A nanobody against a bacterial DUF1064 domain-containing protein

The surface we are looking at belongs to a bacterial DUF1064 domain-containing protein. Our nanobody covers a strand near the end of the target's chain, the turn leading into it, one side of a helix and two nearby loops.

Here is the target: MRIRKGKARARRVPGTMNKTEQAYNEVLQTRLEAGELLSVKFEPMKLRLADRTFYEPDFLVVLSNGEMEFHEVKGRPGQGPGGWMDDARVKIKVAAKEYWEYHFVGVSKLPRDGGWKVERF

And here is the starting nanobody: EVQLLESGGGLVQAGDSLRLSCAASGRTEDTYAMGWFRQAPGKEREFVAAIVVGSGITYYADSVKGRFTISRDNAKNTVYLQMNSLKPEDTAIYYCAATDYIYPDKVEQLSRYQYWGQGTQVTVSS

In silico complex, binder last:
């Protein structure tokens, strides 16, 4: 698997969470402590979708039943429930088909109540 | 949108068992958790049990721990509440609920659930 340099990350320091990812990581840590999850890893790998096209999920989550999910965090105040950019949604859908061995989950922070909307691909 | 349909309610005697079912239909793939709530005459709706989809982790109100068991058949999108050692104080309308949202630490709060069934009556006579 060739990794590195898929989606544009030129403005970010690799391996550091933005504020929205940090907020979701706190949710994942609570689920880990509750026994819902076995492990959580931030930026676990890049998934090749096509030549020179990669998708880097924000988190790899292992559920207590052993199933593995990639979680993608979107917290931008964009229009539409969840605030997803169009190209991000396309990449998740392609990844979910190409990497059917895993589950792909999008999570979007709700503006006022601290909850996170779940969307499965 | 998700539709929930409860079944299995009825009249039983104290000490009996009863199994409730809640069939979910519609767009169920995004569901994070499903649960049971109940409302006795003259009281507010209260939490009974919940199950997190996928992980299978369960939560129970203290009043039902050890007597009630929640479970889920993922293939049928159906949640069950096995109620053993029923008491007259378990008499209530039992409601199934579901949510597409993850809220840390608050699975027992009614405000977390967006989808509700119409309820099934459970009556436990002494």

Every structure, and every gain, loss or tie in binding, is a computational estimate rather than a measurement. Residues are numbered sequentially along each chain, not by an antibody scheme.

At the outset, the nanobody's CDR3 lies along that strand, making backbone hydrogen bonds with target Trp116 and Val118. CDR1 reaches the strand's end, and both CDR1 and CDR2 meet target Glu36. Each round mutates the best design so far.

We begin with Asp30Ala and Ile102Thr, and predicted affinity is sharply reduced. Binder Asp30 normally hydrogen-bonds to the backbone of target Arg120, while Ile102 pairs with the backbone of target Trp116 and rests against Val118. Alanine cannot make that side-chain bond, and threonine offers less hydrophobic surface. Either could matter, but the mutant has no reliable modelled position to inspect.

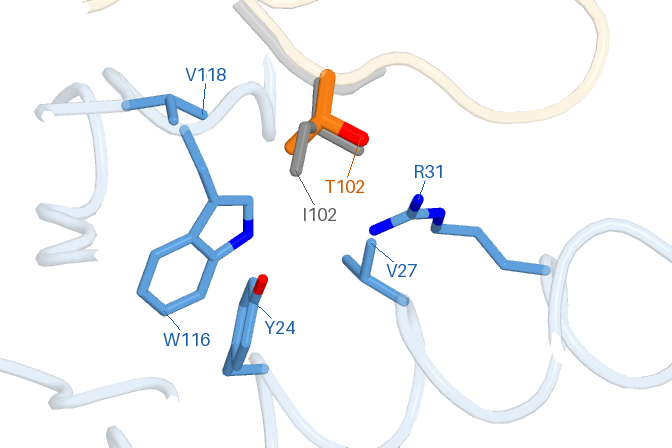
Ile102Thr is shown with the old side chain gray, the new one orange, and target Tyr24, Val27, Arg31, Trp116 and Val118 blue. Only one of the repeated predictions is pictured each time, with dashes for its possible hydrogen bonds; the text goes by what most predictions agree on, which may be fewer bonds.

In round two, Asp30Leu with Tyr103Asn is predicted to render the nanobody less potent at binding. Leu30 touches target Arg120 without the hydrogen bond. Binder Tyr103 bonded to target Asp113 and lay over Gly115, whereas the smaller asparagine bonds to the backbone of Gly114. Binder Asp100 also loses its backbone bond to target Val118, suggesting a looser hold on the strand.

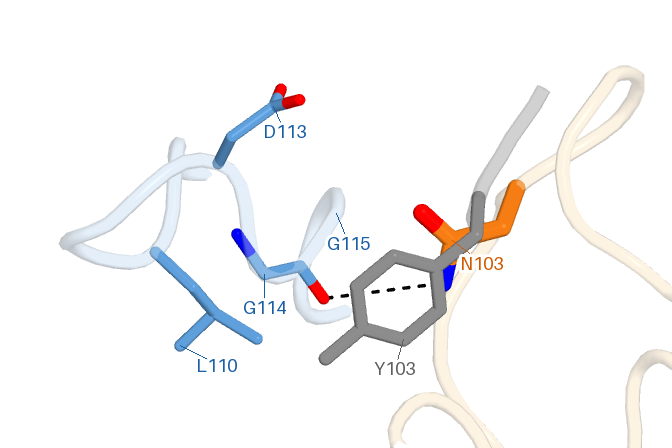
Tyr103Asn is shown beside target Leu110, Asp113, Gly114 and Gly115.

Next, the mutant carrying Asp30Arg and Ile102Leu should bind far less avidly than the starting design, by prediction. Arginine reverses the charge at the position facing the strand's end, and leucine shifts the branch point of the side chain that meets target Val118. No dependable complex emerges, so contacts cannot tell us which matters.

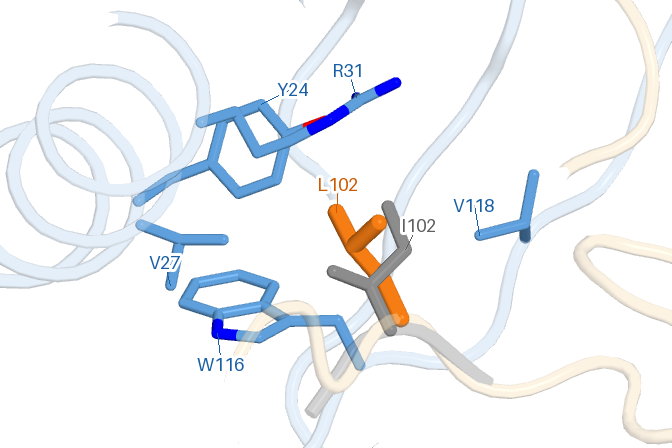
Ile102Leu appears among target Tyr24, Val27, Arg31, Trp116 and Val118.

The variant with Asp30Phe and Ile102Phe is a much weaker predicted binder than the start. Aromatic rings may be too bulky beside the target strand, though with no trustworthy placement that remains a guess.

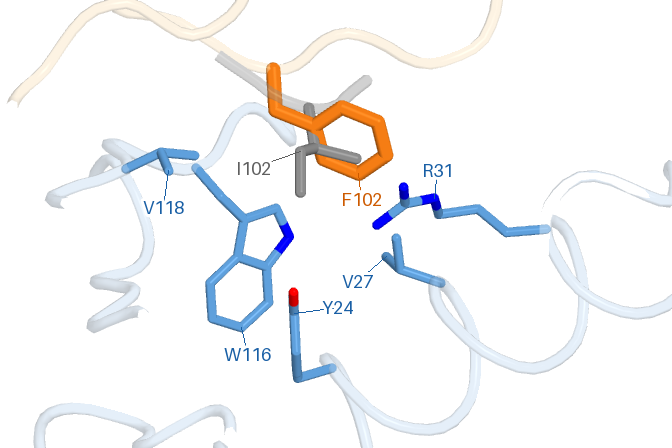
Ile102Phe is drawn with target Tyr24, Val27, Arg31, Trp116 and Val118.

Round five brings Ser55Ile and Tyr59Phe in CDR2, and modelled binding deteriorates steeply. Both original residues contact target Glu36, the serine by nestling against it and the tyrosine through a hydrogen bond. Removing their hydroxyls may leave that carboxylate in greasier surroundings, but the new arrangement is too uncertain to check.

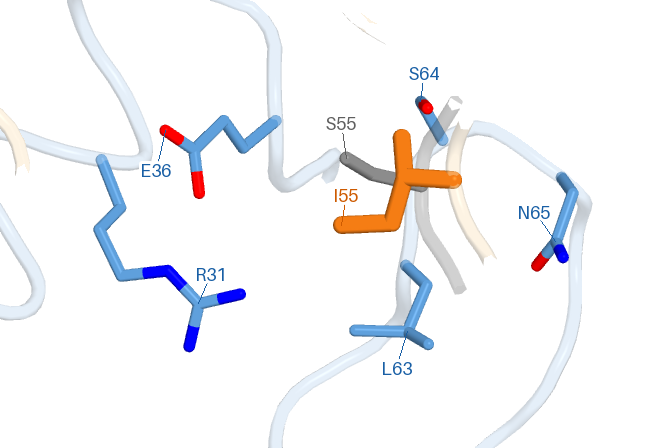
Ser55Ile is shown near target Arg31, Glu36, Leu63, Ser64 and Asn65.

For Arg27His with Asp100Ile, the computed outcome is negative for binding. Binder Arg27 only grazed target Glu119, and histidine finds no lasting partner. Ile100 merely brushes the strand, without the backbone bond that Asp100 made to target Val118. Side-chain changes, it seems, can unsettle a main-chain interaction.

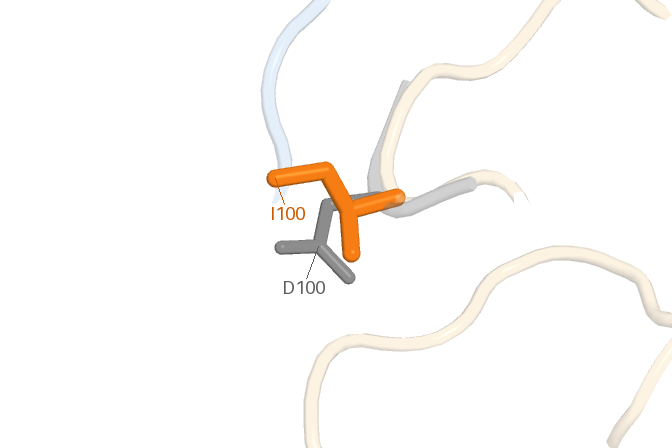
Asp100Ile is shown with no target residue near enough to draw.

After Tyr101Phe and Tyr103Asn in CDR3, predicted affinity is reduced. Phe101 keeps contact with target Leu110 and Lys117 but lets go of Trp116. Asn103 again trades the tyrosine's coverage of the turn for a bond to target Gly114. A new hydrogen bond from binder Arg112 to the backbone of target Asp113 apparently cannot compensate, and we still hold the starting design.

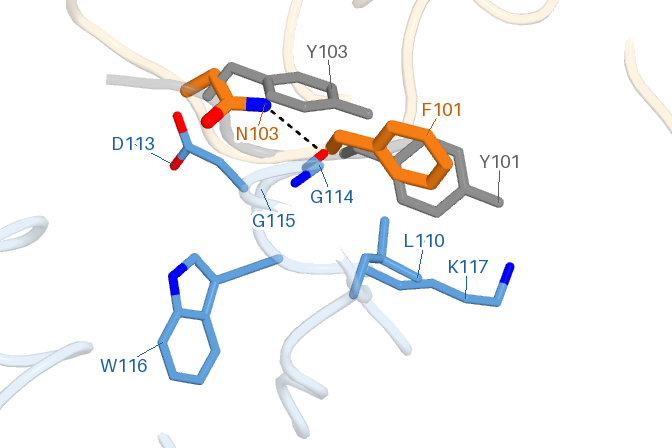
Tyr101Phe and Tyr103Asn appear with target Leu110 and the stretch from Asp113 to Lys117.

In round eight, Glu29Arg with Gly54Ser is predicted to make the nanobody more potent at binding. In CDR1, Glu29 hardly reached target Arg120, but Arg29 lies against it. Like charges notwithstanding, arginines can pack together through their long chains and flat ends. In CDR2, Ser54 keeps glycine's backbone bond to target Asn65. Binder Ile102 gains contact with target Arg31, while binder Ser55 loses its bond to target Ser64 and binder Ile57 leaves target Gly35. We cannot divide the credit, and both mutations are carried forward.

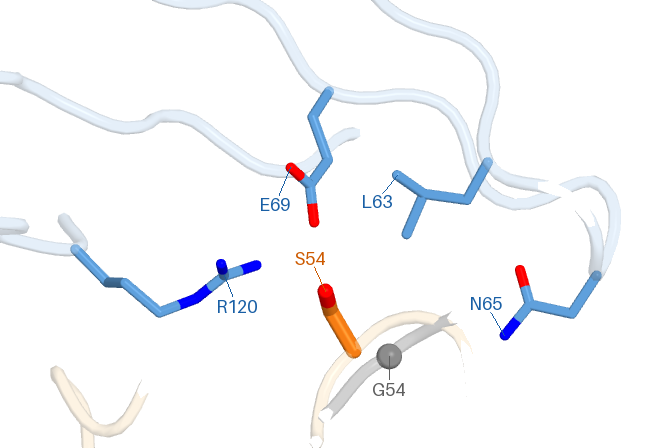
Gly54Ser is drawn with target Leu63, Asn65, Glu69 and Arg120.

Adding Ser55Arg and Ile57Asn gives a mutant expected to bind far less avidly than the best design so far. In that design, binder Ser55 sits against target Leu63, and binder Ile57 against target Glu36. Crowding by arginine or lost isoleucine packing is plausible, but there is no convincing bound structure to consult.

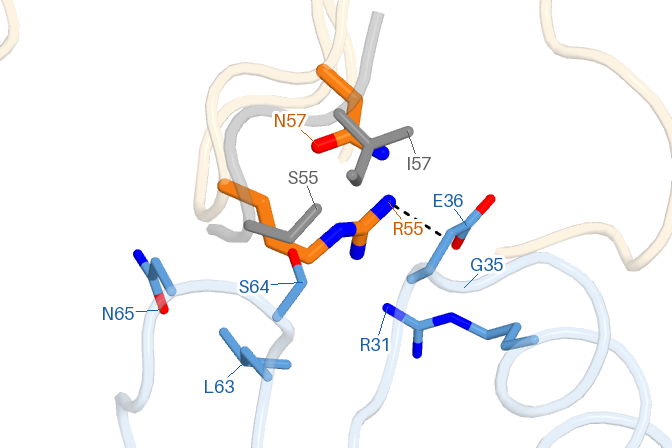
Ser55Arg and Ile57Asn are shown with target Arg31, Gly35, Glu36, Leu63, Ser64 and Asn65.

Round ten's variant, with Tyr101Val and Leu110Pro in CDR3, is a stronger predicted binder than the best design so far. Val101 retains the tyrosine's contacts with target Leu110, Trp116 and Lys117, and adds Gly115. A compact, beta-branched residue favors an extended backbone, which may suit pairing with this strand. The binder's own position 110 makes no stable target contact before or after, though proline could help by shaping the loop. Meanwhile, binder Ser55 regains target Glu36, and binder Ile102 leaves target Arg31. We keep both mutations.

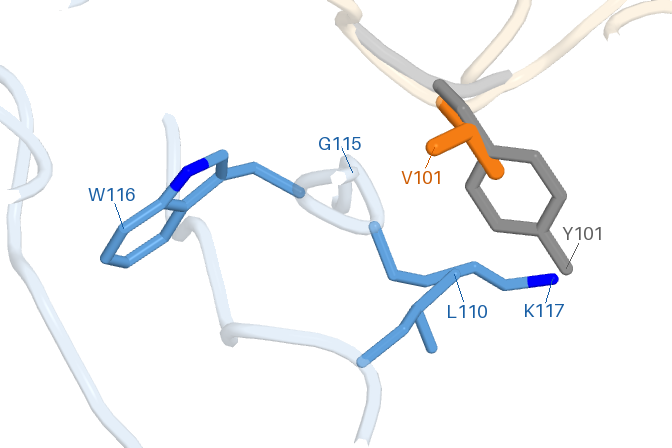
Tyr101Val appears beside target Leu110, Gly115, Trp116 and Lys117.

With Ser55Asp and Val101Tyr, modelled binding deteriorates badly. By now binder Ser55 hydrogen-bonds to target Glu36 and, through its backbone, to Asn65. Aspartate keeps only a contact with target Leu63, perhaps because the neighboring carboxylate repels it. The restored Tyr101 gives up target Gly115. Binder Tyr32 also shifts from target Glu36 to Arg31, while binder Tyr59 bonds to the glutamate instead.

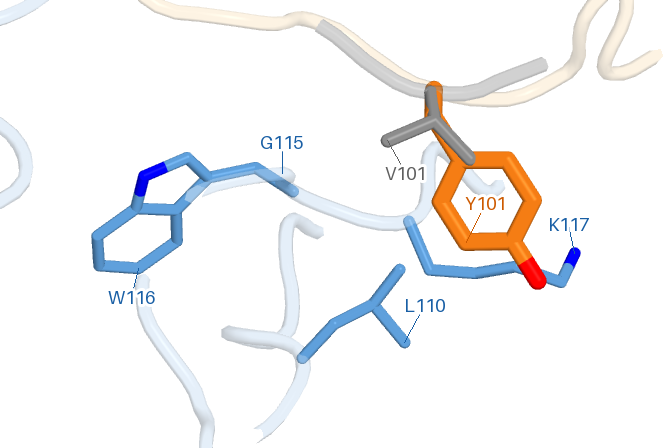
Val101Tyr is drawn with target Leu110, Gly115, Trp116 and Lys117.

For Tyr59Pro with Val101Ile, the computed outcome is essentially flat. Ile101 touches the same target residues as valine, and binder Tyr59 has no persistent contact left for proline to lose. That may explain the tolerance. The best design so far stays as it is.

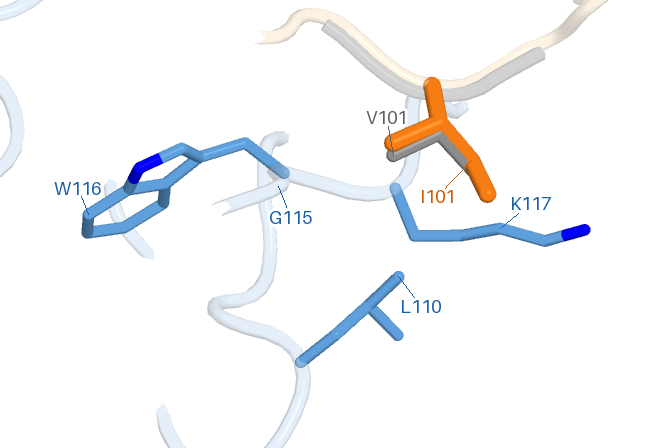
Val101Ile is shown against target Leu110, Gly115, Trp116 and Lys117.

In round thirteen, after Ser55Ile and Ile102Gln, predicted affinity is greatly reduced. Gln102 keeps the strand contacts and adds hydrogen bonds to target Tyr24 and Arg31. Ile55 still touches target Glu36 and Leu63 but loses serine's hydrogen bonds. Binder Arg29 and Ser54 also release target Arg120 and Asn65, although binder Tyr59 bonds to target Glu36. New polar contacts must repay the cost of shedding water, and here they apparently do not offset the losses.

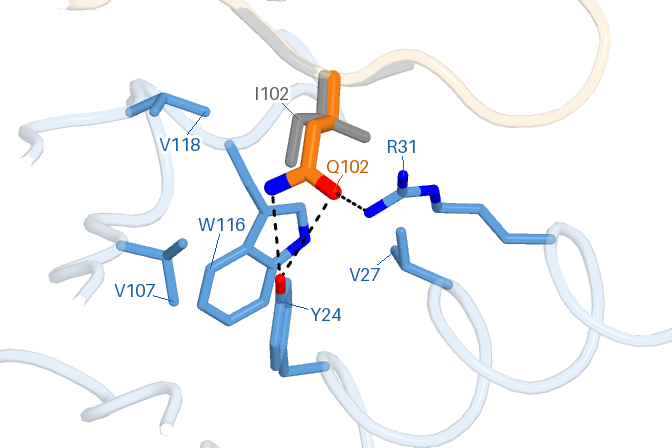
Ile102Gln appears among target Tyr24, Val27, Arg31, Val107, Trp116 and Val118.

Ser55Asp with Ile102Leu is predicted to leave the nanobody less potent at binding. This time Asp55 forms a salt bridge with target Arg31, but again abandons Glu36 and Asn65. Leu102 keeps the backbone bond to target Trp116 yet loses Val118, suggesting that shape matters as well as hydrophobicity. Binder Tyr59 replaces Tyr32 at target Glu36, and binder Ser54 loses target Asn65.

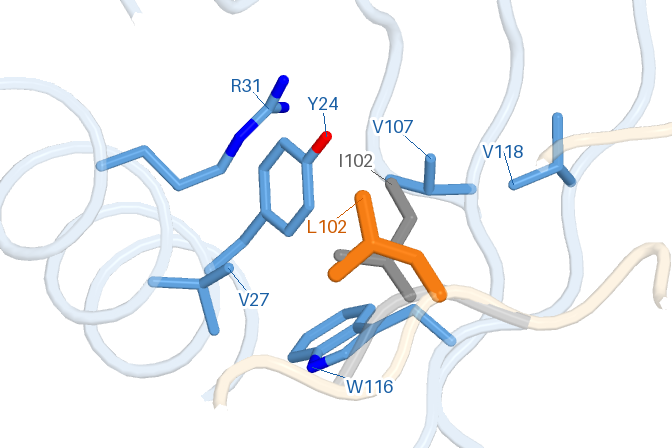
Ile102Leu is drawn with target Tyr24, Val27, Arg31, Val107, Trp116 and Val118.

The mutant with Tyr32Asn and Val101Ile is expected to bind much less avidly than the best design so far. Binder Tyr32 hydrogen-bonded to target Glu36, but the shorter asparagine holds on to nothing there, and binder Ser55 stops packing against that glutamate. Ile101 preserves valine's contacts and was tolerated in round twelve, so suspicion falls on Tyr32Asn, though it is never tried alone.

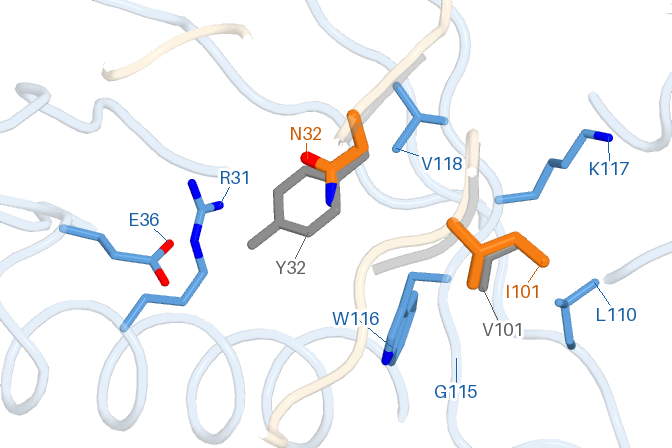
Val101Ile and Tyr32Asn are shown with target Arg31, Glu36, Leu110 and the stretch from Gly115 to Val118.

The overall best is therefore the design from round ten, carrying Glu29Arg, Gly54Ser, Tyr101Val and Leu110Pro. It is predicted to bind far better than the start, with a confidently modelled interface.

Here is its sequence: EVQLLESGGGLVQAGDSLRLSCAASGRTRDTYAMGWFRQAPGKEREFVAAIVVSSGITYYADSVKGRFTISRDNAKNTVYLQMNSLKPEDTAIYYCAATDVIYPDKVEQPSRYQYWGQGTQVTVSS

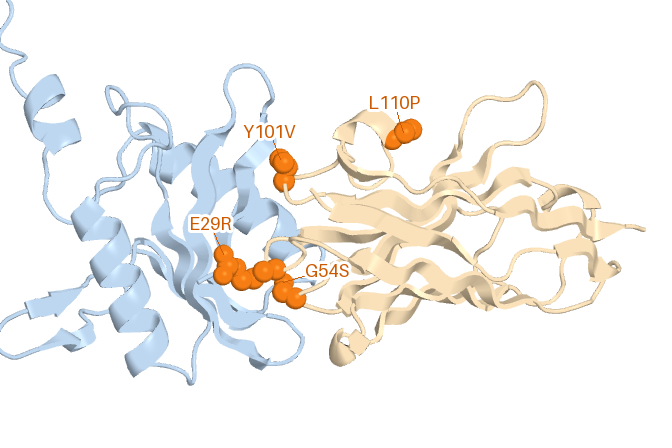
The whole final complex shows the target in pale blue and the binder in pale orange, with side chains that differ from the start as orange spheres.

So what does this target want? Mutations come in pairs throughout, so single-position preferences are inferences. The predictions favor a CDR3 whose backbone pairs with target Trp116 and Val118. Along it, binder Asp100 forms a salt bridge with target Lys117, valine or isoleucine suits position 101, Ile102 fits against target Val118, Tyr103 covers the turn, and Pro104 meets target Val27. At the strand's end, they favor binder Arg29 and Asp30, both bonding to the backbone of target Arg120.

Around target Glu36, they favor neutral hydrogen-bond donors, a long-reaching Tyr32 and a small Ser55, flanked by the binder's hydrophobic Val52 and Ile57, with the Ser54 backbone holding target Asn65. What they disfavor is bulk or charge at binder position 55, shortening Tyr32 or Tyr103 to asparagine, and replacing Asp30, Asp100 or Ile102, since every pair containing such a change is predicted to bind more weakly.